# Residue replacements in a minibinder against a WGR domain-containing protein

The target was a WGR domain-containing protein from Rhodospirillales.

Target sequence: MQSELRVRLEAVDASRNVHRGYLVQAGRDLFGSWTVQVRYGRIGSPHGAVLNVYAGSEERARRAVMSALRKRMSSPKRIGVPYVVVEAVLPPGDGADAWLPEGMARP

Starting binder sequence: GRTVRQRFRIPYAELRRLLRRFASPEEAEEFEEEDDLELLLFSARTLLEVLREVARRRGVPPPPEEVETIELNIVIDEDGITVTLQVRPLAPQ

The predicted pose of the binder on its target:
């Protein structure tokens, strides 16, 4: 997958041993079809999980990315530690803001 | 190599039911607000649990429980998803 969007989130609270990373990437394959990839894991660990979703259309990919980010940014109750954006690279052109939840800070 | 690769076809109704069954309380809050596409990006760990149960119901070997890495490749269709699972099991002690 060639990445046209990359957003990295981290939830860190050393006193509670929370070091969570969440990486969302989206891009087109050689045929123009969109794929969304999510990586989960402890920051600094080579272990973890990768989820690749072959969404097809840009609209479907954008909805998936938007929702994944919204849930991570707006749901601090899940682990008691908020996720913050530590990296955001967006596709060029108009509509770049359509990939991000309203109010998301860029690093 | 030591990578285990399996493929599963899961109808959406079965996928949703199993995701909710294996979701943590943390994940369950998200399922109440998400549409079908969002369920697929939720948790590779929970999806692995779903795939293990699907395997059991279909009489095939379930994916390894203890793994170093999990990779899931999901193709979205009208009726459900096709998941290709690739895992590296934990090395023997």
């Amino acid at each position: 997958m060639q990445s046209e969007l990359r957003v990295r989130l981290e939830a860190v609270d050393a006193s509670r041993n929370v070091h969570r990373g969440y990486l969302v990437q989206a891009g087109r394959d050689l045929f123009g079809s969109w794929t969304v990839q999510v990586r989960y894991g402890r920051i600094g660990s080579p272990h973890g999980a990768v989820l690749n979703v072959y969404a097809g259309s840009e609209e479907r990919a954008r909805r998936a990315v938007m929702s994944a980010l919204r849930k991570r940014m707006s749901s601090p109750k899940r682990i008691g530690v908020p996720y913050v954006v530590v990296e955001a690279v967006l596709p060029p052109g108009d509509g770049a803001d359509a990939w991000l939840p309203e109010g998301m800070a860029r690093p | 190599g030591r990578t285990v690769r399996q493929r599963f076809r899961i109808p959406y109704a079965e996928l949703r039911r199993l995701l909710r069954r294996f979701a943590s309380p943390e994940e369950a809050e998200e399922f109440e607000e998400e549409d079908d596409l969002e369920l697929l990006l939720f948790s590779a760990r929970t999806l692995l649990e779903v795939l293990r149960e699907v395997a059991r119901r279909r009489g095939v070997p379930p994916p390894p429980e203890e793994v170093e890495t999990i990779e899931l490749n999901i193709v979205i269709d009208e009726d459900g998803i096709t998941v290709t699972l690739q895992v590296r099991p934990l090395a023997p002690q």

All structures and outcomes were computed, and none was confirmed by experiment.

## p.Leu41Val and p.Ile74Tyr

Binder Leu41, in helix 3, rested against target Ala64. Binder Ile74, in strand 2, touched target Leu51 and Val53 and made backbone hydrogen bonds with Asn52 and Tyr54. Computationally, the binder carrying both replacements bound very unfavorably compared with the starting sequence, which remained the working design.

The binder moved, bringing Val41 against target Ala64 and Ala68. Tyr74 kept the backbone bonds but lost Leu51. Valine's poor fit in helices or tyrosine's bulk may have been responsible.

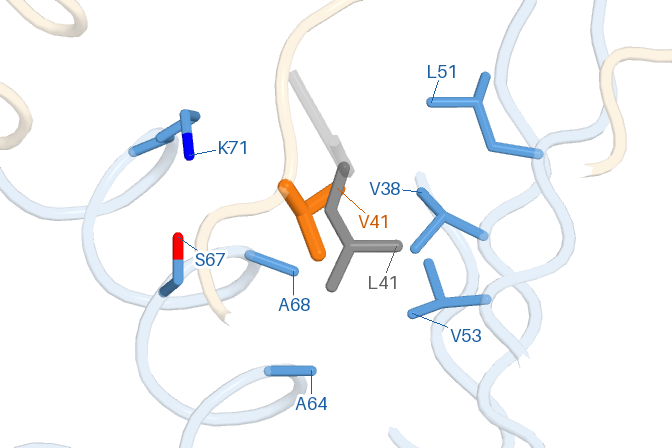
The p.Leu41Val site near target Ala64, Ser67, Ala68 and Lys71, with the old side chain gray, the new one orange and target residues blue. Here and below, any dashes link polar atoms that lie close in one sampled model; only those that persist from model to model count as bonds in the text.

## p.Leu37Pro, p.Glu68Pro and p.Ile76Ala

Binder Leu37, in helix 3, touched target Arg60. In binder strand 2, Glu68 met target His47 and the Gly48 backbone, while Ile76 touched target Val53. Predicted binding strength was lower than for the working design, and the replacements were dropped.

In a changed pose, Pro68 retained its contacts, but Pro37 had no lasting partner and Ala76 only grazed target Arg60. Lost nonpolar contact was a plausible cause.

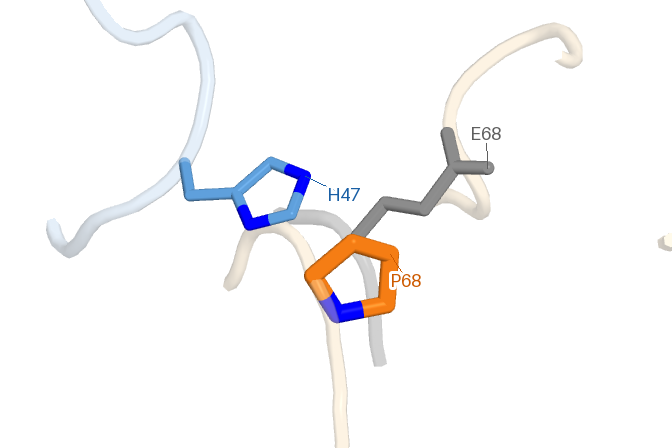
The p.Glu68Pro site beside target His47.

## p.Leu41Phe and p.Gln86Thr

Binder Leu41 touched only target Ala64, and binder Gln86, in strand 3, had no regular partner. Swapping in phenylalanine and threonine was predicted to give a stronger binder, which became the working design.

Phe41 reached Val38, Leu51 and Val53 on the target's strands and Ala64, Ala68 and Lys71 on its helix. Thr86 stayed off the interface. The large ring probably filled a hydrophobic groove that leucine could not span, although it was not tested alone.

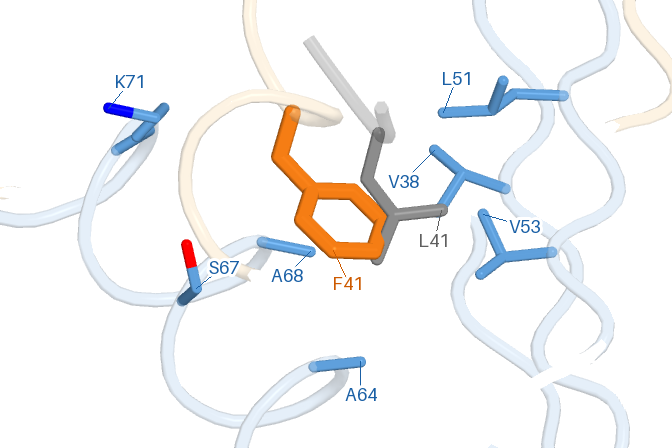
The p.Leu41Phe site among target Val38, Leu51, Val53, Ala64, Ala68 and Lys71.

## p.Leu37Ile and p.Leu40Gln

Binder Leu37 now lay against target Arg60, Arg63 and Ala64, and its helix neighbor Leu40 against target Val53. With these replacements, the modelled interaction was undermined, so neither was kept.

Ile37 lost its contacts, while Gln40 touched target Ala64 and Ala68 and hydrogen-bonded to the Ala64 backbone. Binder Phe41 lost target Val38, and salt bridges to target Arg63 and Arg70 disappeared. A polar amide beside the hydrophobic groove may have unseated the helix.

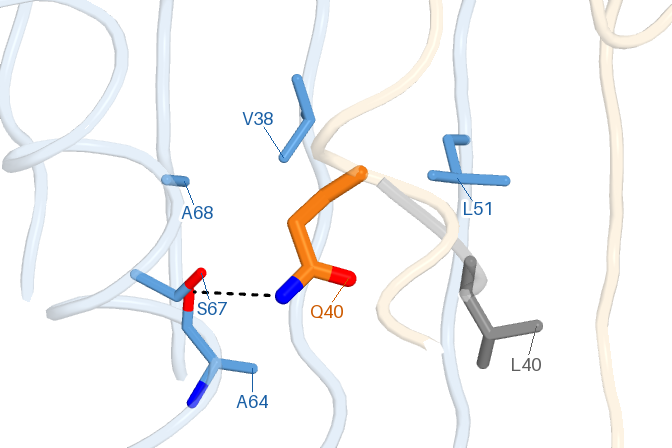
The p.Leu40Gln site near target Ala64 and Ala68, with the old binder superimposed on the new pose.

## p.Phe42Leu and p.Ala44Pro

Binder loop residue Phe42 touched target Lys71, and Ala44, in binder helix 4, touched target Tyr40. Both hydrogen-bonded to Tyr40 through backbone atoms. The variant was expected to bind the target more strongly than the working design and took its place.

Leu42 kept its hydrogen bond but left Lys71. Pro44 gave up its bond and lay against target Tyr40 and Ala49. Proline often suits the start of a helix, and here it may have offered both rigidity and a compact nonpolar surface.

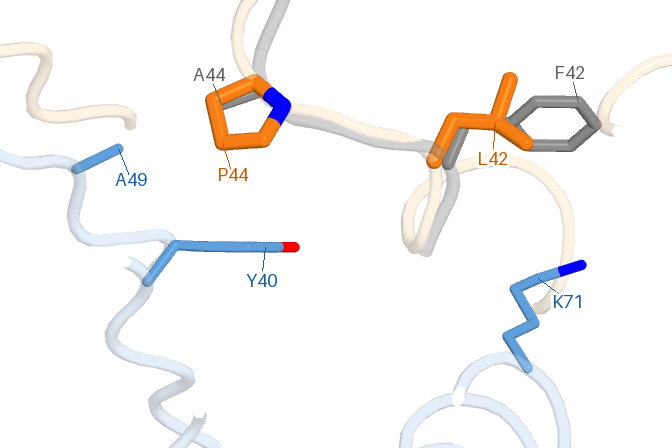
The p.Ala44Pro and p.Phe42Leu sites with target Tyr40, Ala49 and Lys71.

## p.Glu26Met and p.Leu37Lys

Binder Glu26, in helix 2, had no consistent partner at this stage, while Leu37 touched target Arg60, Arg63 and Ala64. Computationally, this design compared very unfavorably with the working design and was discarded.

Met26 reached target Arg78, but Lys37 touched only Arg60, bringing positive charges together. The salt bridge from binder Asp35 to target Arg63 also vanished. Repulsion on this arginine-rich surface was a likely contributor.

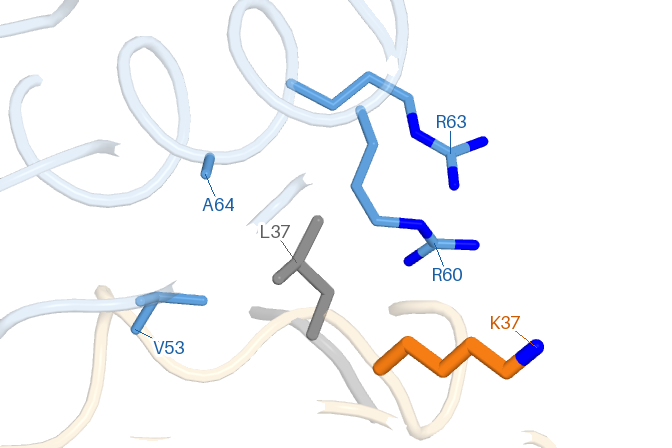
The p.Leu37Lys site near target Arg60, Arg63 and Ala64.

## p.Phe41Pro, p.Pro44Asn and p.Ile76Pro

Binder Phe41 occupied the groove, Pro44 touched target Tyr40 and Ala49, and Ile76 touched target Val53. Predicted binding strength was about level with that of the working design, which was retained.

The binder settled differently, with Pro41 against target Tyr22, Tyr40 and Arg72. Asn44 only brushed target Gly48 and Ala49, and Pro76 kept Val53. Binder Glu26 gained a salt bridge with target Arg20. New contacts may have offset the missing ring, so this result said little about the earlier pose.

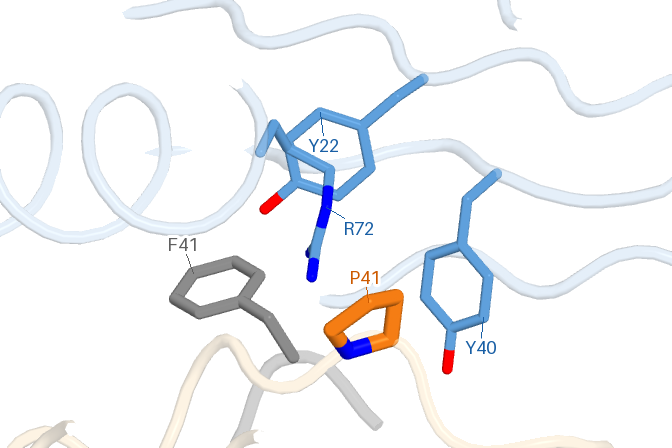
The p.Phe41Pro site near target Tyr22, Tyr40 and Arg72, with the old binder superimposed on the new pose.

## p.Asp35Glu, p.Leu40Phe and p.Pro44Asn

Binder loop residue Asp35 formed a salt bridge with target Arg63, Leu40 touched target Val53, and Pro44 met target Tyr40 and Ala49. Swapping in these residues was predicted to give a much weaker binder, and all were dropped.

Glu35 lost the bridge despite keeping the charge, while Asn44 preserved proline's contacts. Phe40 reached target Ala64, which binder Leu37 and Phe41 both lost. The extra ring may have crowded its neighbors away.

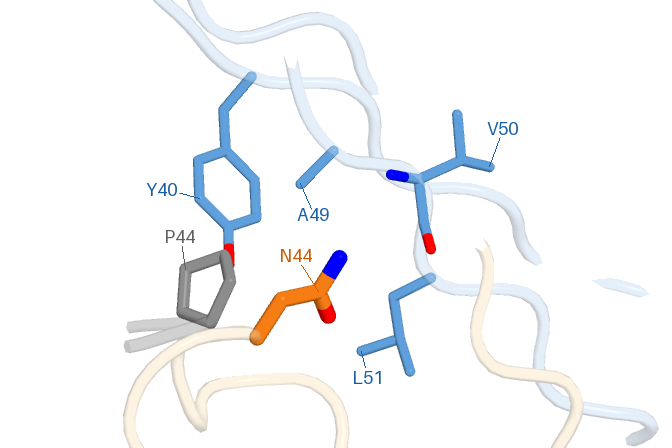
The p.Pro44Asn site beside target Tyr40 and Ala49.

## p.Leu48Tyr and p.Thr69Ser

Binder Leu48, in helix 4, lay off the interface, and Thr69, in strand 2, skimmed target Pro46, His47 and Gly48. The modelled interaction was essentially undisturbed, and the working design stood.

Tyr48 found no partner, Ser69 brushed only target Gly48, and binder Glu68 lost its backbone bond to that glycine. This end of the strand apparently contributed little.

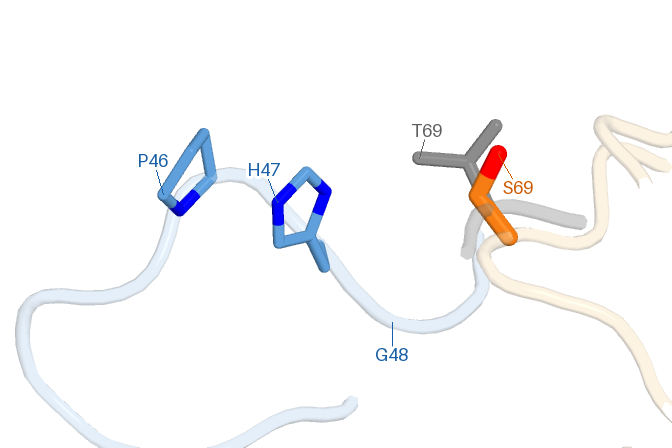
The p.Thr69Ser site near target Pro46, His47 and Gly48.

## p.Glu26Gln and p.Ile76Asp

Binder Glu26 lacked a stable partner, while Ile76 rested on target Val53. The variant was expected to bind less strongly than the working design and was set aside.

Gln26 grazed target Lys71 and Ser74, and Asp76 exchanged Val53 for a salt bridge with target Arg60. The binder was displaced and lost its bridges to target Arg63 and Lys71. The new ion pair seemingly did not repay these losses.

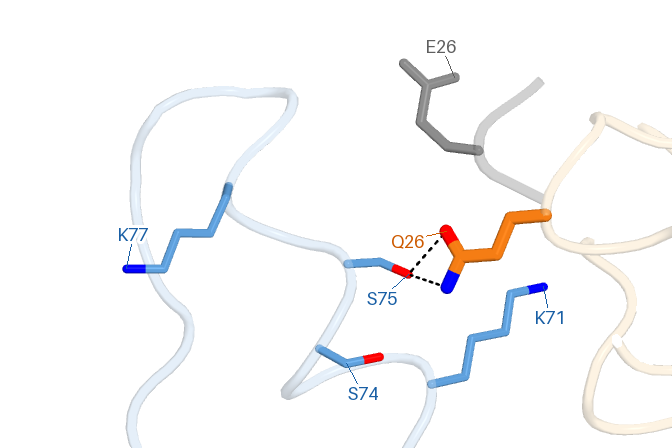
The p.Glu26Gln site near target Lys71, Ser74 and Lys77.

## p.Glu26Trp, p.Ile70Phe and p.Ile74Arg

Binder Glu26 again had no fixed partner. Binder Ile70 touched target Ala49 and paired with the Gly48 and Val50 backbone, while Ile74 touched target Leu51 and paired with Asn52 and Tyr54. Computationally, this design bound far less favorably than the working design and was discarded.

Its placement was too uncertain for contacts to be read. Bulk or buried charge may have disrupted the paired strands, but that remained conjecture.

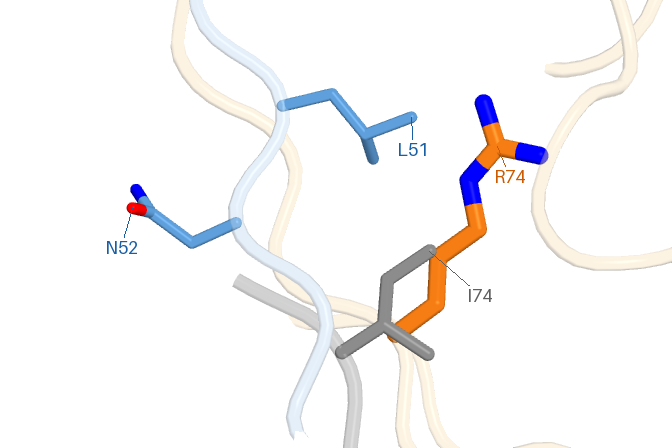
The p.Ile74Arg site with target Leu51 and Asn52.

## p.Thr69Ser and p.Pro89Ala

Binder Thr69 lightly touched target Pro46, His47 and Gly48, and Pro89, in strand 3, was away from the target. Predicted binding strength was roughly level with that of the working design, so neither replacement was kept.

Ser69 again brushed only Gly48, and Ala89 stayed off the interface. Binder Glu30 gained a salt bridge with target Lys71, without evident benefit.

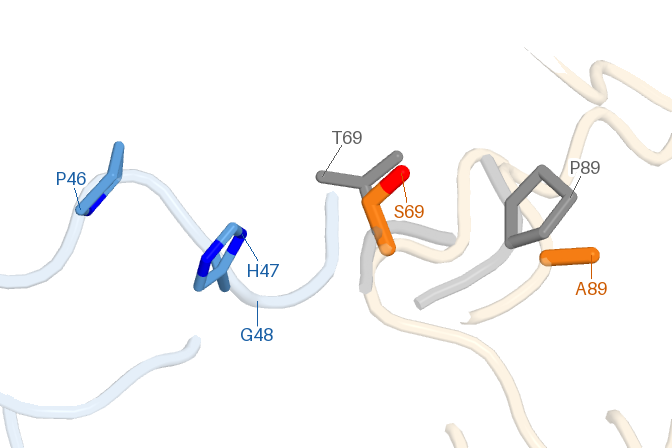
The p.Thr69Ser and p.Pro89Ala replacements, with target Pro46, His47 and Gly48.

## p.Leu42Gln and p.Glu68Gln

Binder Leu42 hydrogen-bonded through its backbone to target Tyr40, and Glu68 met target His47 and the Gly48 backbone. Swapping in glutamines was predicted to give an about equally good binder, and the working design was unchanged.

Gln42 only skimmed target Tyr40 and Lys71, while Gln68 kept His47. Both hydrogen bonds were lost, suggesting that neither was essential.

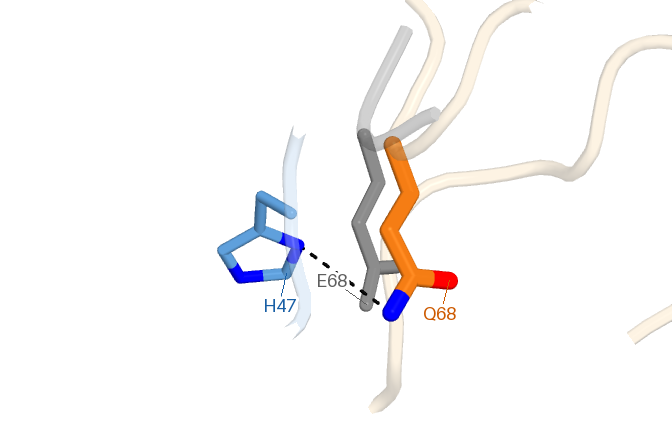
The p.Glu68Gln site beside target His47.

## p.Phe41Leu, p.Pro44Asp and p.Glu71His

Binder Phe41 spanned the groove, Pro44 touched target Tyr40 and Ala49, and Glu71, in strand 2, brushed target Val50 and Asn52. The modelled interaction was severely undermined, and the replacements were rejected.

Asp44 hydrogen-bonded to target Tyr40, and His71 touched Val50 and bonded to Asn52. Leu41, however, reached only target Ala64, as it had originally. The added polar contacts probably could not compensate for the emptied groove.

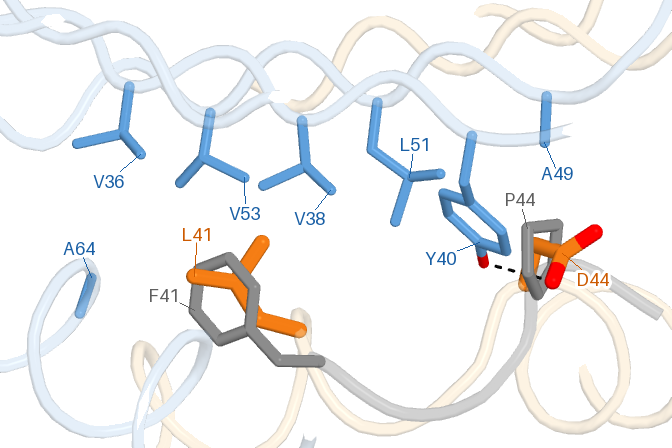
The p.Phe41Leu and p.Pro44Asp sites with target Val38, Tyr40, Ala49, Leu51, Val53 and Ala64.

## p.Leu19Ala, p.Leu37Ile and p.Pro89Ala

Binder Leu19, in helix 1, and Pro89 lay off the interface, while Leu37 touched target Arg60, Arg63 and Ala64. The variant was expected to bind more strongly and became the working design.

Neither alanine engaged the target, and Ile37 kept leucine's partners. Binder Glu30 gained a salt bridge with target Lys71 and a hydrogen bond to Ser74, while binder Phe41 traded target Lys71 for Ser67. These small changes did not clearly explain the gain. They did suggest that glutamine had been the greater problem in the earlier pairing of p.Leu37Ile with p.Leu40Gln.

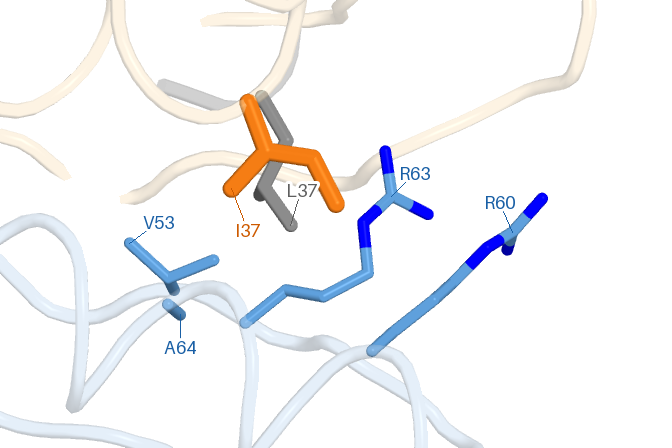
The p.Leu37Ile site near target Arg60, Arg63 and Ala64.

## p.Pro11Glu and p.Ala91Pro

Binder Pro11, in strand 1, and Ala91, in a loop, had no sustained contact with the target. Computationally, this design bound comparably to the working design, which was retained. Neither new residue engaged the target, which probably explained the lack of effect.

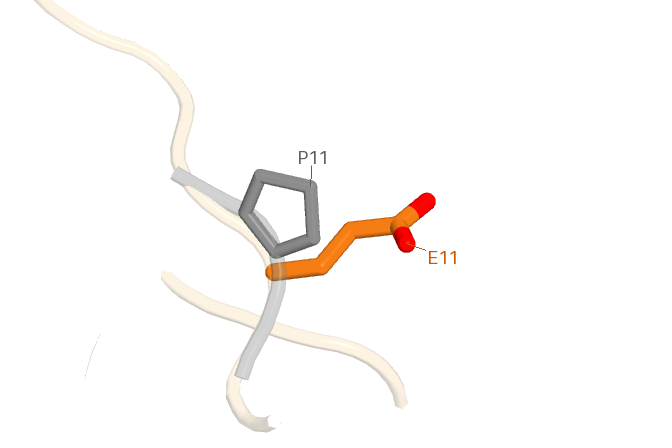
The p.Pro11Glu site, with no target residue near enough to be drawn.

## The final design

The best design carried p.Leu19Ala, p.Leu37Ile, p.Leu41Phe, p.Phe42Leu, p.Ala44Pro, p.Gln86Thr and p.Pro89Ala. It was predicted to bind far better than the starting sequence, with a confidently modelled interface.

Final binder sequence: GRTVRQRFRIPYAELRRLARRFASPEEAEEFEEEDDIELLFLSPRTLLEVLREVARRRGVPPPPEEVETIELNIVIDEDGITVTLTVRALAPQ

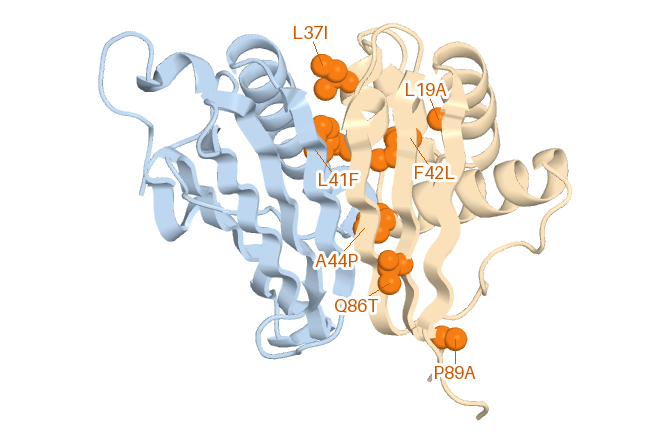
The whole final complex, with the target pale blue, the binder pale orange and side chains that differ from the start as orange spheres.

## What the predictions favored

The predictions favored a binder strand whose residues 70, 72 and 74 paired with the target backbone from Gly48 to Tyr54. Aliphatic side chains at binder positions 72, 74 and 76 covered target Leu51 and Val53.

Alongside it, they favored phenylalanine at binder position 41, in the groove lined by target Val38, Leu51, Val53, Ala64 and Ala68. The preferred supporting residues were isoleucine or leucine at 37, leucine at 40 and proline at 44, the last against target Tyr40 and Ala49. At the rim, binder Glu30 and Asp35 complemented target Lys71 and Arg63, while binder positions 42, 68 and 69 tolerated the changes tried.

Because replacements came in groups, the cautions were inferences. The predictions argued against lysine or proline at binder position 37, glutamine or phenylalanine at 40, tyrosine or arginine at 74, and alanine or aspartate at 76. They also disfavored smaller side chains at 41, except in a design that adopted a different pose, and giving up hydrophobic contact for new polar bonds.